Nanobody design review: acyl carrier protein

The target is acyl carrier protein from Pseudomonadota: MNDIEKTLFDIIAKEAQIPREKITLDATMQDLDVHSLDAIQVVFEIEDRFGISVPEKDANFNTSTVGDLLRAVQELVTAKGANALA

The starting nanobody binder, numbered sequentially along its chain, is: QVQLQESGGGLVQAGGSLRLSCAASERNLRLLLMGWFRQAPGREREFLAQIVWAINLPYYAESVKDRTTISRDNAKNTVYLEMNNLNADDTGIYFCAALFSSRENPYDMSLYWGQGTQVTVSS

Predicted structure:
């Protein structure tokens, strides 16, 4: 859990080129001034680092905040099972 | 090949709403982003809205965000635009756009455009 959060924050800071200290769970991508192409790069790096595929089909998937994105990533890692974490 | 097929244009009454759709036909590339632009006669093409496909994250132009909704149907590879409270300044050609990447190199991105659909707002 802490490792996923730390990794996610590192990804966002690197790909969106924003100070790590601005990233909080309640910040929106708009609060952080993350542009759409940077958001795409964040998704690519999430998939690469966690070995997952971010699905597009969950109608209840809410990514308005960093915390929402973290929860979605945690669910995907859990659904992929231990394969990505083992 | 990538083809974008817009529908839903036409004549709309002032104060009314438009509801456009655009379906992307492509299986071998990864859809990254879909969005909507428009062009009024004698003006440059204007961004309206786009959605980061994988995470369903919408972005809106400031000028229209209060009356515009972008949404998607992932099963149909279809993006929708709803815009309310139309006026004569909303008349123009509305274009669907999509950004795809190759499977071999996700940073190899290409932008594709639809033919556009005319929306005319009458008083």
């Amino acid at each position: 859990m802490n490792d996923i959060e730390k990794t996610l924050f590192d990804i966002i800071a690197k790909e969106a080129q924003i100070p790590r200290e601005k990233i909080t769970l309640d910040a929106t991508m708009q609060d952080l001034d993350v542009h759409s192409l940077d958001a795409i790069q964040v998704v690519f790096e999430i998939e690469d680092r966690f070995g997952i595929s971010v699905p597009e089909k969950d109608a209840n998937f809410n990514t308005s905040t960093v915390g929402d994105l973290l929860r979605a990533v945690q669910e995907l890692v859990t659904a992929k099972g231990a394969n990505a974490l083992a | 090949q990538v083809q974008l097929q817009e529908s839903g244009g036409g004549l709309v009454q002032a104060g009314g709403s438009l509801r456009l759709s655009c379906a992307a036909s492509e299986r071998n590339l990864r859809l990254l982003l879909m969005g909507w632009f428009r062009q009024a006669p004698g003006r440059e093409r204007e961004f309206l809205a786009q959605i980061v496909w994988a995470i369903n994250l919408p972005y809106y132009a400031e000028s229209v965000k209060d009356r515009t909704t972008i949404s998607r149907d992932n099963a149909k590879n279809t993006v929708y635009l709803e815009m309310n409270n139309l006026n004569a300044d909303d008349t123009g050609i509305y274009f669907c756009a999509a950004l795809f990447s190759s499977r071999e190199n996700p940073y190899d991105m290409s932008l594709y455009w639809g033919q556009g659909t005319q929306v005319t707002v009458s008083s």

All structures and binding outcomes described here are computed predictions, not measurements.

Round 1. The edit is L31G in CDR1, and computed binding stays about the same. The binder's Leu31 only grazes the target's Glu56, as does the glycine, so this side chain appears to add little to the interface. The starting design remains the current lead.

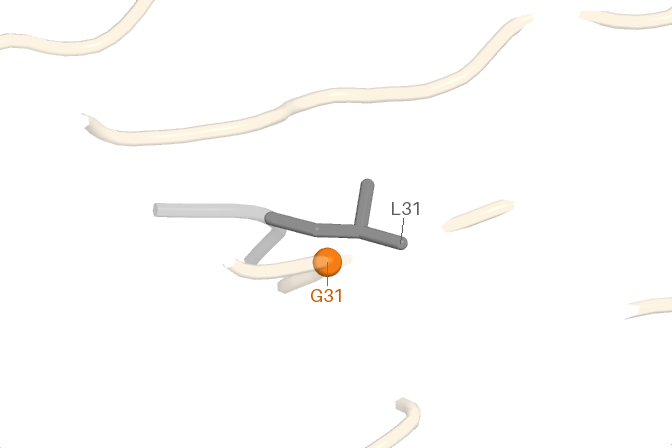
L31G, with no target residue near enough to draw; close-ups show old side chains in gray, new ones in orange and target residues in blue. Here and below, any dashes link polar atoms that lie close in one sampled model; only those that persist from model to model count as bonds in the text.

Round 2. L32S in CDR1 is combined with S101N and P106I in CDR3. The variant is predicted to bind worse and is set aside. In the current lead, Leu32 rests against the target's Ile40 and Phe44, Pro106 also meets Phe44, and Ser101 just brushes it. Serine would cover these hydrophobic side chains poorly, but the variant has no reliable pose, and the edits cannot be judged separately.

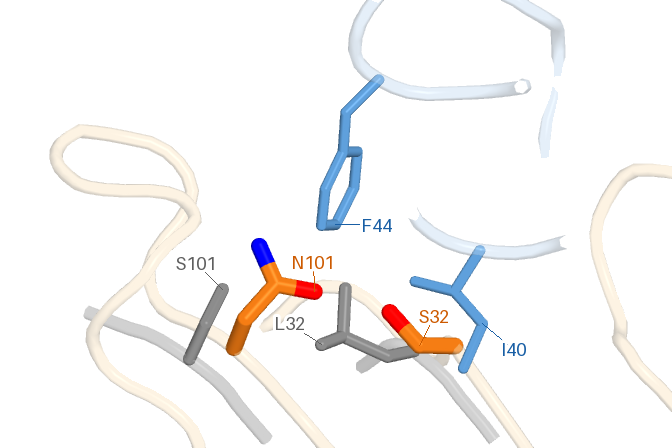
L32S and S101N beside the target's Ile40 and Phe44.

Round 3. Y107W, alone in CDR3, comes out behind in the prediction and is dropped. The binder's Tyr107 lies against the target's Phe44, while the tryptophan variant cannot be placed with confidence. Being aromatic is evidently not enough here; the larger ring system may fit less well.

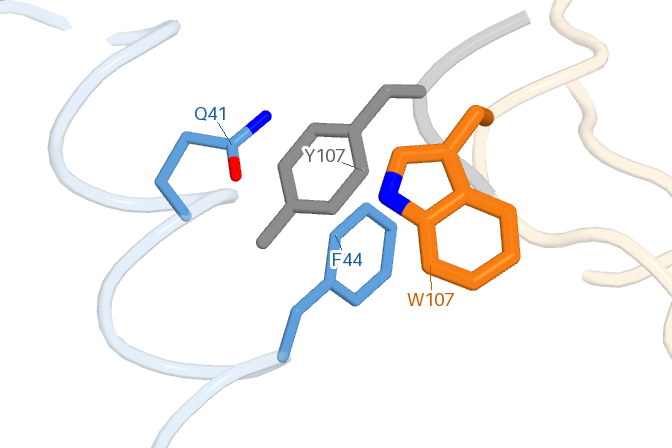
Y107W with the target's Gln41 and Phe44.

Round 4. V52F and I55F in CDR2 join P106F in CDR3. Computed binding goes down sharply, and the current lead stands. Its Val52 sits on the target's Ser36 and Ala39, its Ile55 among Val43, Phe61 and Thr63, and its Pro106 against Phe44. Phenyl rings may crowd sites that suit compact side chains, though no dependable pose shows where a clash would arise.

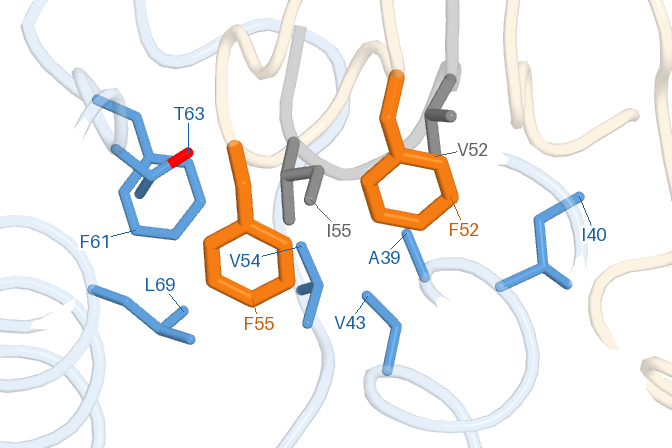
I55F and V52F among the target's Ala39, Ile40, Val43, Phe61 and Thr63.

Round 5. With L32G and L33I in CDR1 and Y107S in CDR3, the design is expected to be a much weaker binder and is discarded. The original residues cover a hydrophobic helix face on the target, Leu32 and Leu33 at Ile40, and Leu32 and Tyr107 at Phe44. Glycine and serine would remove much of that cover, a plausible cost, although the new pose is too uncertain to check.

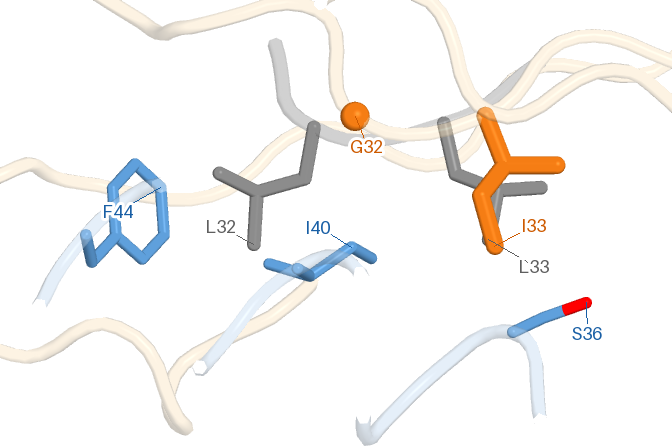
L33I and L32G near the target's Ser36, Ile40 and Phe44.

Round 6. V52A, a single edit in CDR2, falls far behind in the prediction and is not kept. The binder's Val52 fits against the target's Ser36 and Ala39; with alanine, no convincing pose emerges. Removing the branches of valine probably leaves a gap. Together with round 4, this suggests a site that favors a medium-sized hydrophobic side chain.

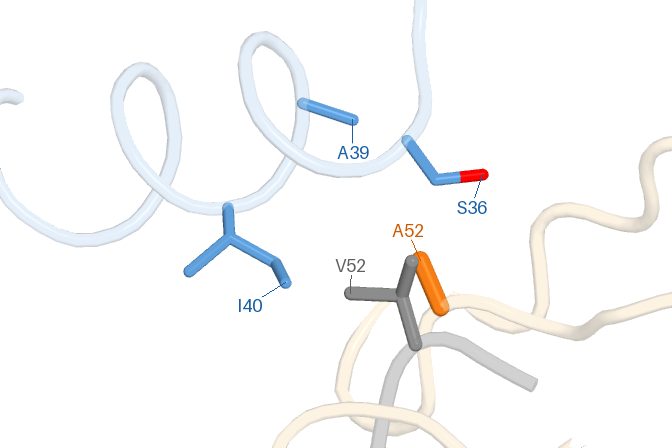
V52A facing the target's Ser36, Ala39 and Ile40.

Round 7. The edits are L33F in CDR1 with A54D and I55V in CDR2. The design is predicted to bind much worse, so the current lead is unchanged. Its Leu33 touches the target's Ile40, while Ala54 and Ile55 both meet Val43. Aspartate would put a negative charge beside that nonpolar residue on an acidic target, and valine would shorten the reach at position 55. With no trustworthy pose, these remain possibilities.

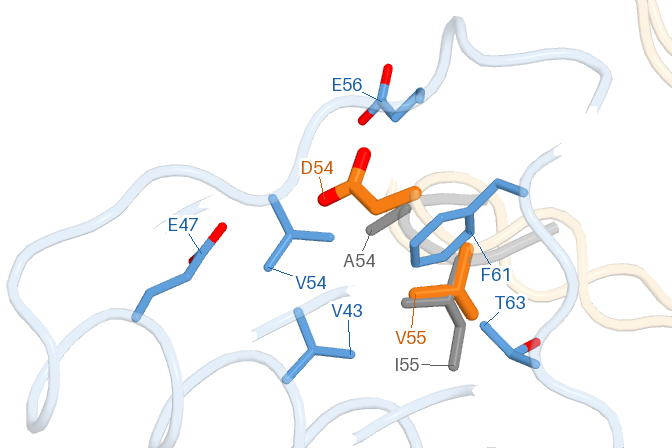
I55V and A54D laid onto the earlier design's pose, with the target's Val43, Glu47, Phe61 and Thr63.

Round 8. A54K is tried alone in CDR2. Computed binding drops a long way, and the edit is rejected. The binder's Ala54 sets its methyl group against the target's Val43, whereas the lysine variant has no well-defined placement. A positive charge might seem suited to the nearby target residues Glu47 and Glu56, but the likelier reading is that this spot has little room for a long, charged side chain.

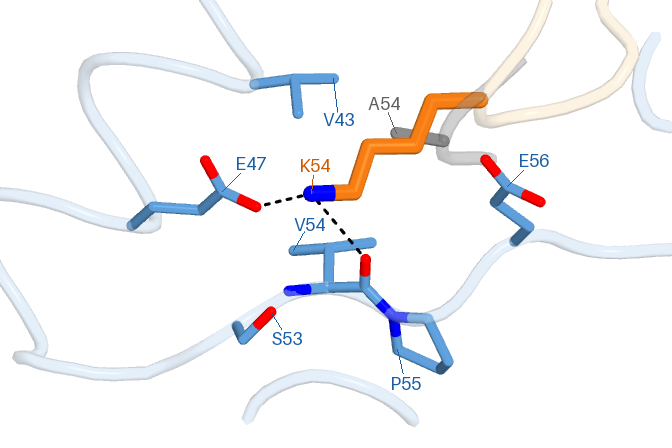
A54K near the target's Val43, Glu47, Val54 and Glu56.

Round 9. After Y59N in CDR2, the design is expected to be a far weaker binder, and tyrosine stays. The binder's Tyr59 hydrogen bonds to the backbone of the target's Val34 and lays its ring against His35 and Ser36. The variant's pose is unresolved. Asparagine can form hydrogen bonds too, but it probably lacks the reach and flat surface to do both jobs.

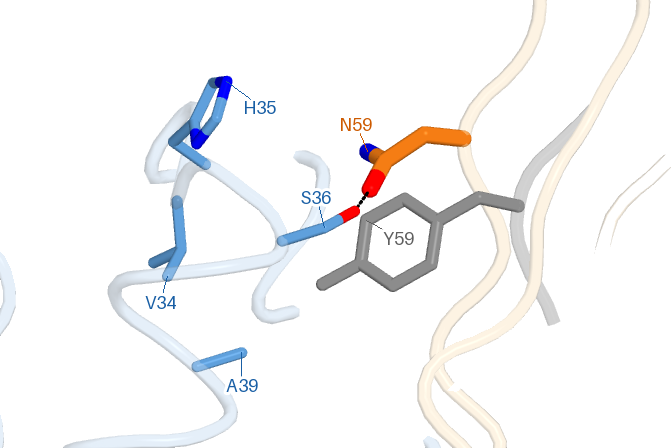
Y59N with the target's Val34, His35, Ser36 and Ala39.

Round 10. R30H and L31Q in CDR1, together with S101N in CDR3, come out well behind in the prediction and go no further. The binder's Arg30 lies along the target's Phe44 and forms a salt bridge with Glu47, while Leu31 and Ser101 hardly engage. Shorter, mostly neutral histidine is unlikely to keep that bridge. This makes R30H the natural suspect, though it is not tested alone and the variant has no reliable pose.

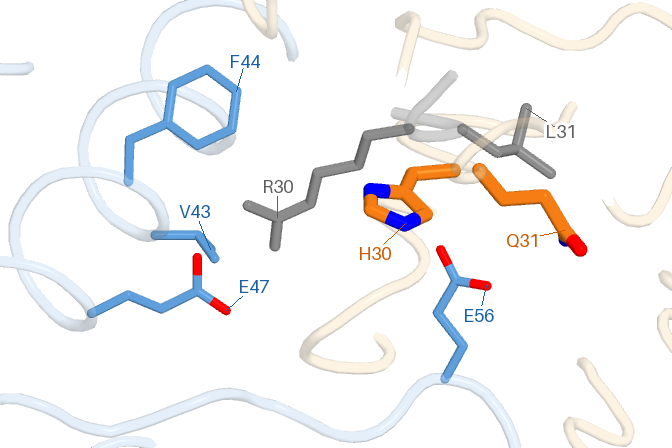
R30H and L31Q near the target's Val43, Phe44, Glu47 and Glu56.

Round 11. L32F in CDR1, L57M in CDR2 and Y107F in CDR3 are made together. Computed binding goes down, and the current lead holds. The binder's Met57 meets the target's Met29 as leucine did, but the pose shifts. Neither new phenylalanine keeps a steady contact, and the binder's Pro106 and Met109 also leave the target's Phe44. New contacts, including binder Leu31 on Phe44, apparently fail to make up for the disrupted cluster.

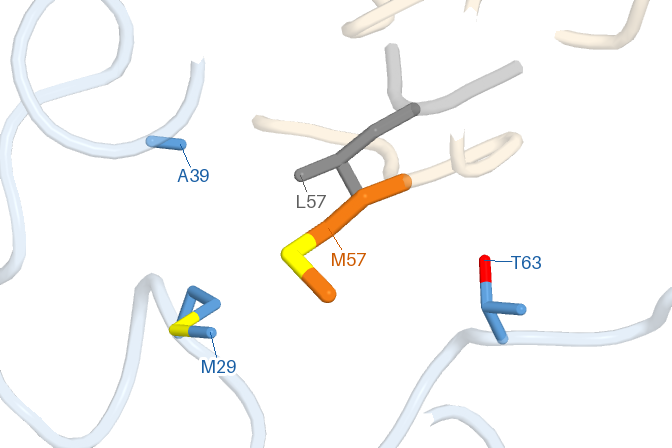
L57M beside the target's Met29, Ala39 and Thr63.

Round 12. W53I in CDR2 is predicted to bind better and becomes the current lead. The binder's Trp53 only skims the target's Glu56, whereas Ile53 settles against it. Isoleucine cannot pair with the charge, so the gain may come from a closer fit against the nonpolar stem of the glutamate.

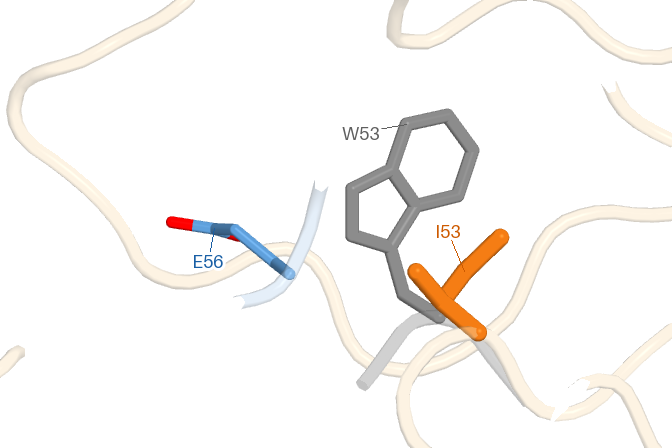
W53I next to the target's Glu56.

Round 13. I53W, restoring tryptophan, and N56G in CDR2 are combined with P106K in CDR3. This design comes out ahead in the prediction and becomes the current lead. The binder's Lys106 keeps proline's contact with the target's Phe44 and adds a salt bridge to Asp48. Trp53 has no steady contact, and Gly56, like asparagine, only brushes the target's loop from Phe61 to Thr63. The binder's Ile55 gains a backbone-to-backbone hydrogen bond with Thr63, and framework Arg72 moves from the target's Glu56 to Asn60 and Phe61, while the binder's Arg103 loses its salt bridge to Glu56. The new charge pair and a more pliable CDR2 could both help; neither is isolated.

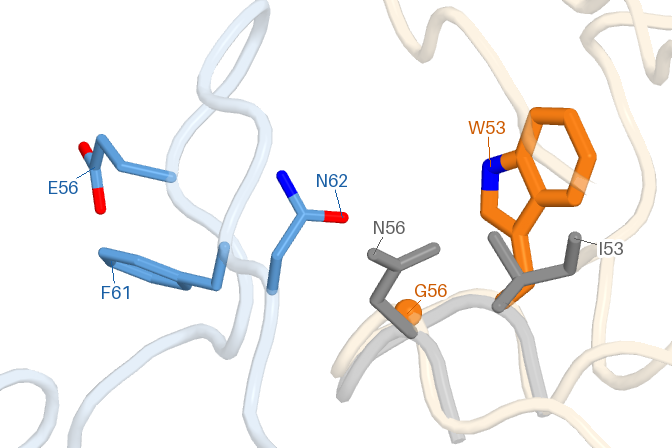
N56G and I53W with the target's Glu56, Phe61 and Asn62.

Round 14. I55V, G56R and Y59Q all fall in CDR2. The result is expected to be a much weaker binder and is not carried forward. The binder's Val55 barely reaches the target's Val43 and loses the backbone hydrogen bonds that Ile55 makes with Thr63. Gln59 hydrogen bonds to the target's His35 and Ser36 but gives up Val34, and Arg56 bonds to the target's Asn62. These polar contacts seem a poor exchange for the original seating of the loop.

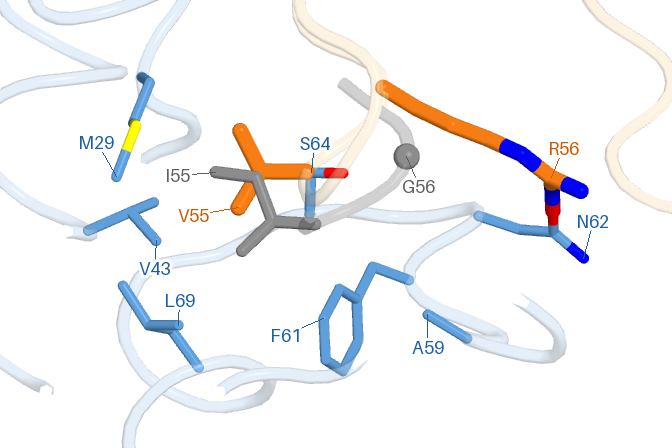
I55V and G56R near the target's Met29, Val43, Phe61, Asn62 and Ser64.

Round 15. With L57N alone in CDR2, computed binding goes down steeply, so leucine is retained. The binder's Asn57 still touches the target's Met29, but its neighbors lose their hold: Pro58 drops its backbone hydrogen bond to the target's Gln30, and Tyr59 no longer bonds to or rests on Val34. A polar amide is a poor partner for methionine, and leucine probably helps position this whole stretch of the loop.

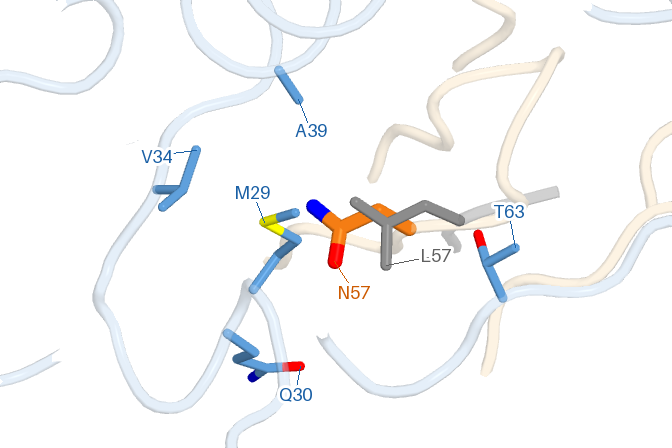
L57N among the target's Met29, Gln30, Val34, Ala39 and Thr63.

Round 16. L57I and Y59F in CDR2 accompany Y107F in CDR3. The variant is predicted to bind worse, leaving the current lead in place. The binder's Ile57 and Phe107 keep their contacts with the target's Met29 and Phe44, respectively. Phe59 spreads over more of the target but, lacking a hydroxyl, loses the hydrogen bonds to the Val34 and Ser36 backbone; the bond from binder Pro58 to Gln30 also goes. Extra packing does not appear to replace these bonds, though the blame cannot be assigned to one edit.

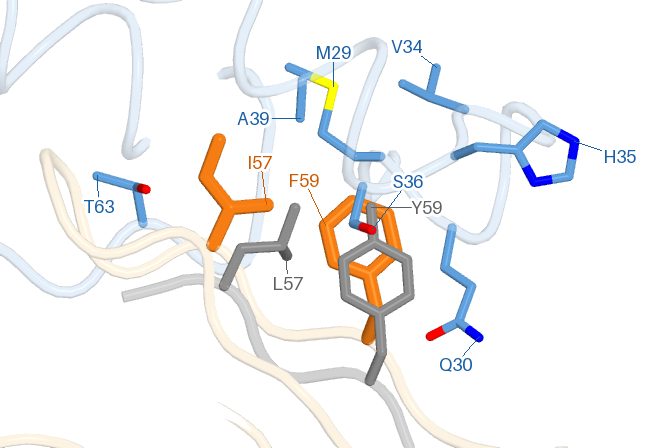
Y59F and L57I with the target's Met29, Gln30, Val34, His35 and Ser36.

Round 17. R30S and L33P in CDR1 are paired with A54G in CDR2. The design lands far behind in the prediction and is dropped. In the current lead, Arg30 engages the target's Phe44, Glu47 and Val54 backbone, Ala54 meets the target's Val43 and Val54, and Leu33 makes only light contact. Serine and glycine would strip away most of this, and proline could distort CDR1, but there is no credible pose to confirm either effect.

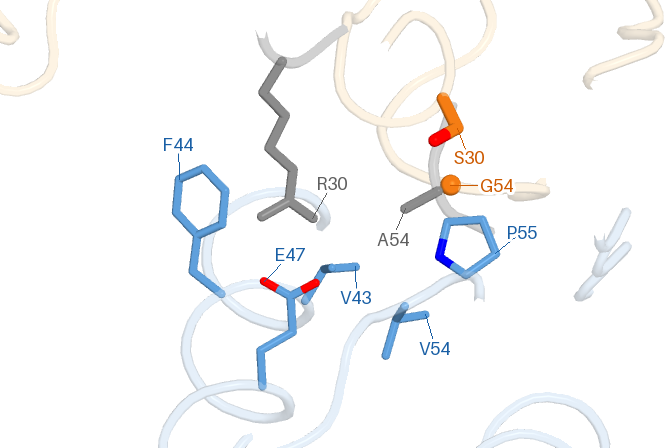
R30S and A54G laid onto the earlier design's pose, with the target's Val43, Phe44, Glu47 and Val54.

Round 18. L32V in CDR1, I55V in CDR2 and Y107H in CDR3 are combined. Computed binding falls sharply, and the edits are not adopted. The binder's Val32 still meets the target's Ile40 and Phe44, but His107 has no stable contact with Phe44. Val55 trades the target's Val43 and Thr63 for Met29 and Leu69, again losing the Thr63 hydrogen bonds. The binder's Arg30, Pro58 and Tyr59 also lose hydrogen bonds, suggesting that the interface loosens well beyond the edited sites.

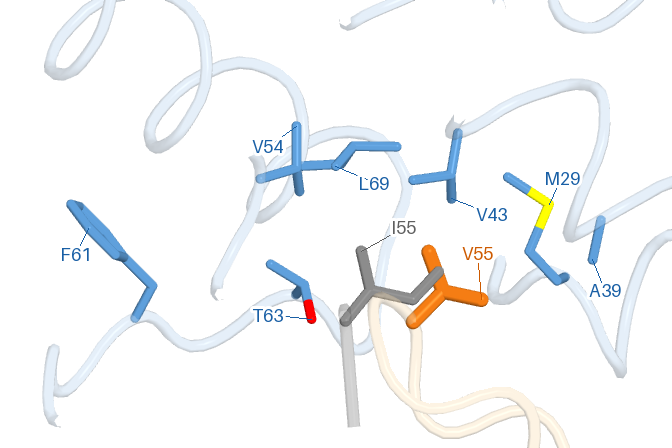
I55V among the target's Met29, Val43, Phe61, Thr63 and Leu69.

The best design overall is the one from round 13. It differs from the start by N56G and P106K and is predicted to bind far better, with moderate confidence in the modelled interface. Its sequence is: QVQLQESGGGLVQAGGSLRLSCAASERNLRLLLMGWFRQAPGREREFLAQIVWAIGLPYYAESVKDRTTISRDNAKNTVYLEMNNLNADDTGIYFCAALFSSRENKYDMSLYWGQGTQVTVSS

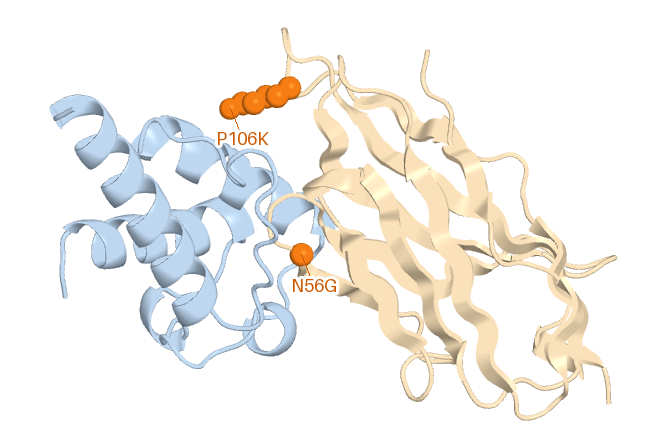
The whole final complex, with the target in pale blue, the binder in pale orange and side chains that differ from the start as orange spheres.

On the target's helix face around Ile40 and Phe44, the predictions favor hydrophobic cover from the binder's Leu32, Tyr107 and Met109. They also favor long, positive side chains at its edge: Arg30 and Lys106 both lie against Phe44 while reaching the target's Glu47 and Asp48, respectively. Lys106 and Gly56 are supported only as a pair.

In CDR2, the predictions favor a close fit: valine at 52 against the target's Ser36 and Ala39, alanine at 54 against Val43, isoleucine at 55 with its backbone bonded to Thr63, and leucine at 57 against Met29. Tyrosine at 59 supplies both a ring and a hydroxyl for the target's Val34 to Ser36. Binder Gln50 adds a bond to Ser36, and framework residues Arg72 to Ala75 meet the target's loop from Asp58 to Phe61, though none of these is varied. Binder positions 31 and 53 appear more forgiving.

The single edits that the predictions argue against are alanine at 52, lysine at 54, asparagine at 57 or 59, and tryptophan at 107. Combined edits also caution against replacing Arg30, Leu32 or Ile55, and against trading hydrogen bonds to the target's backbone for extra packing.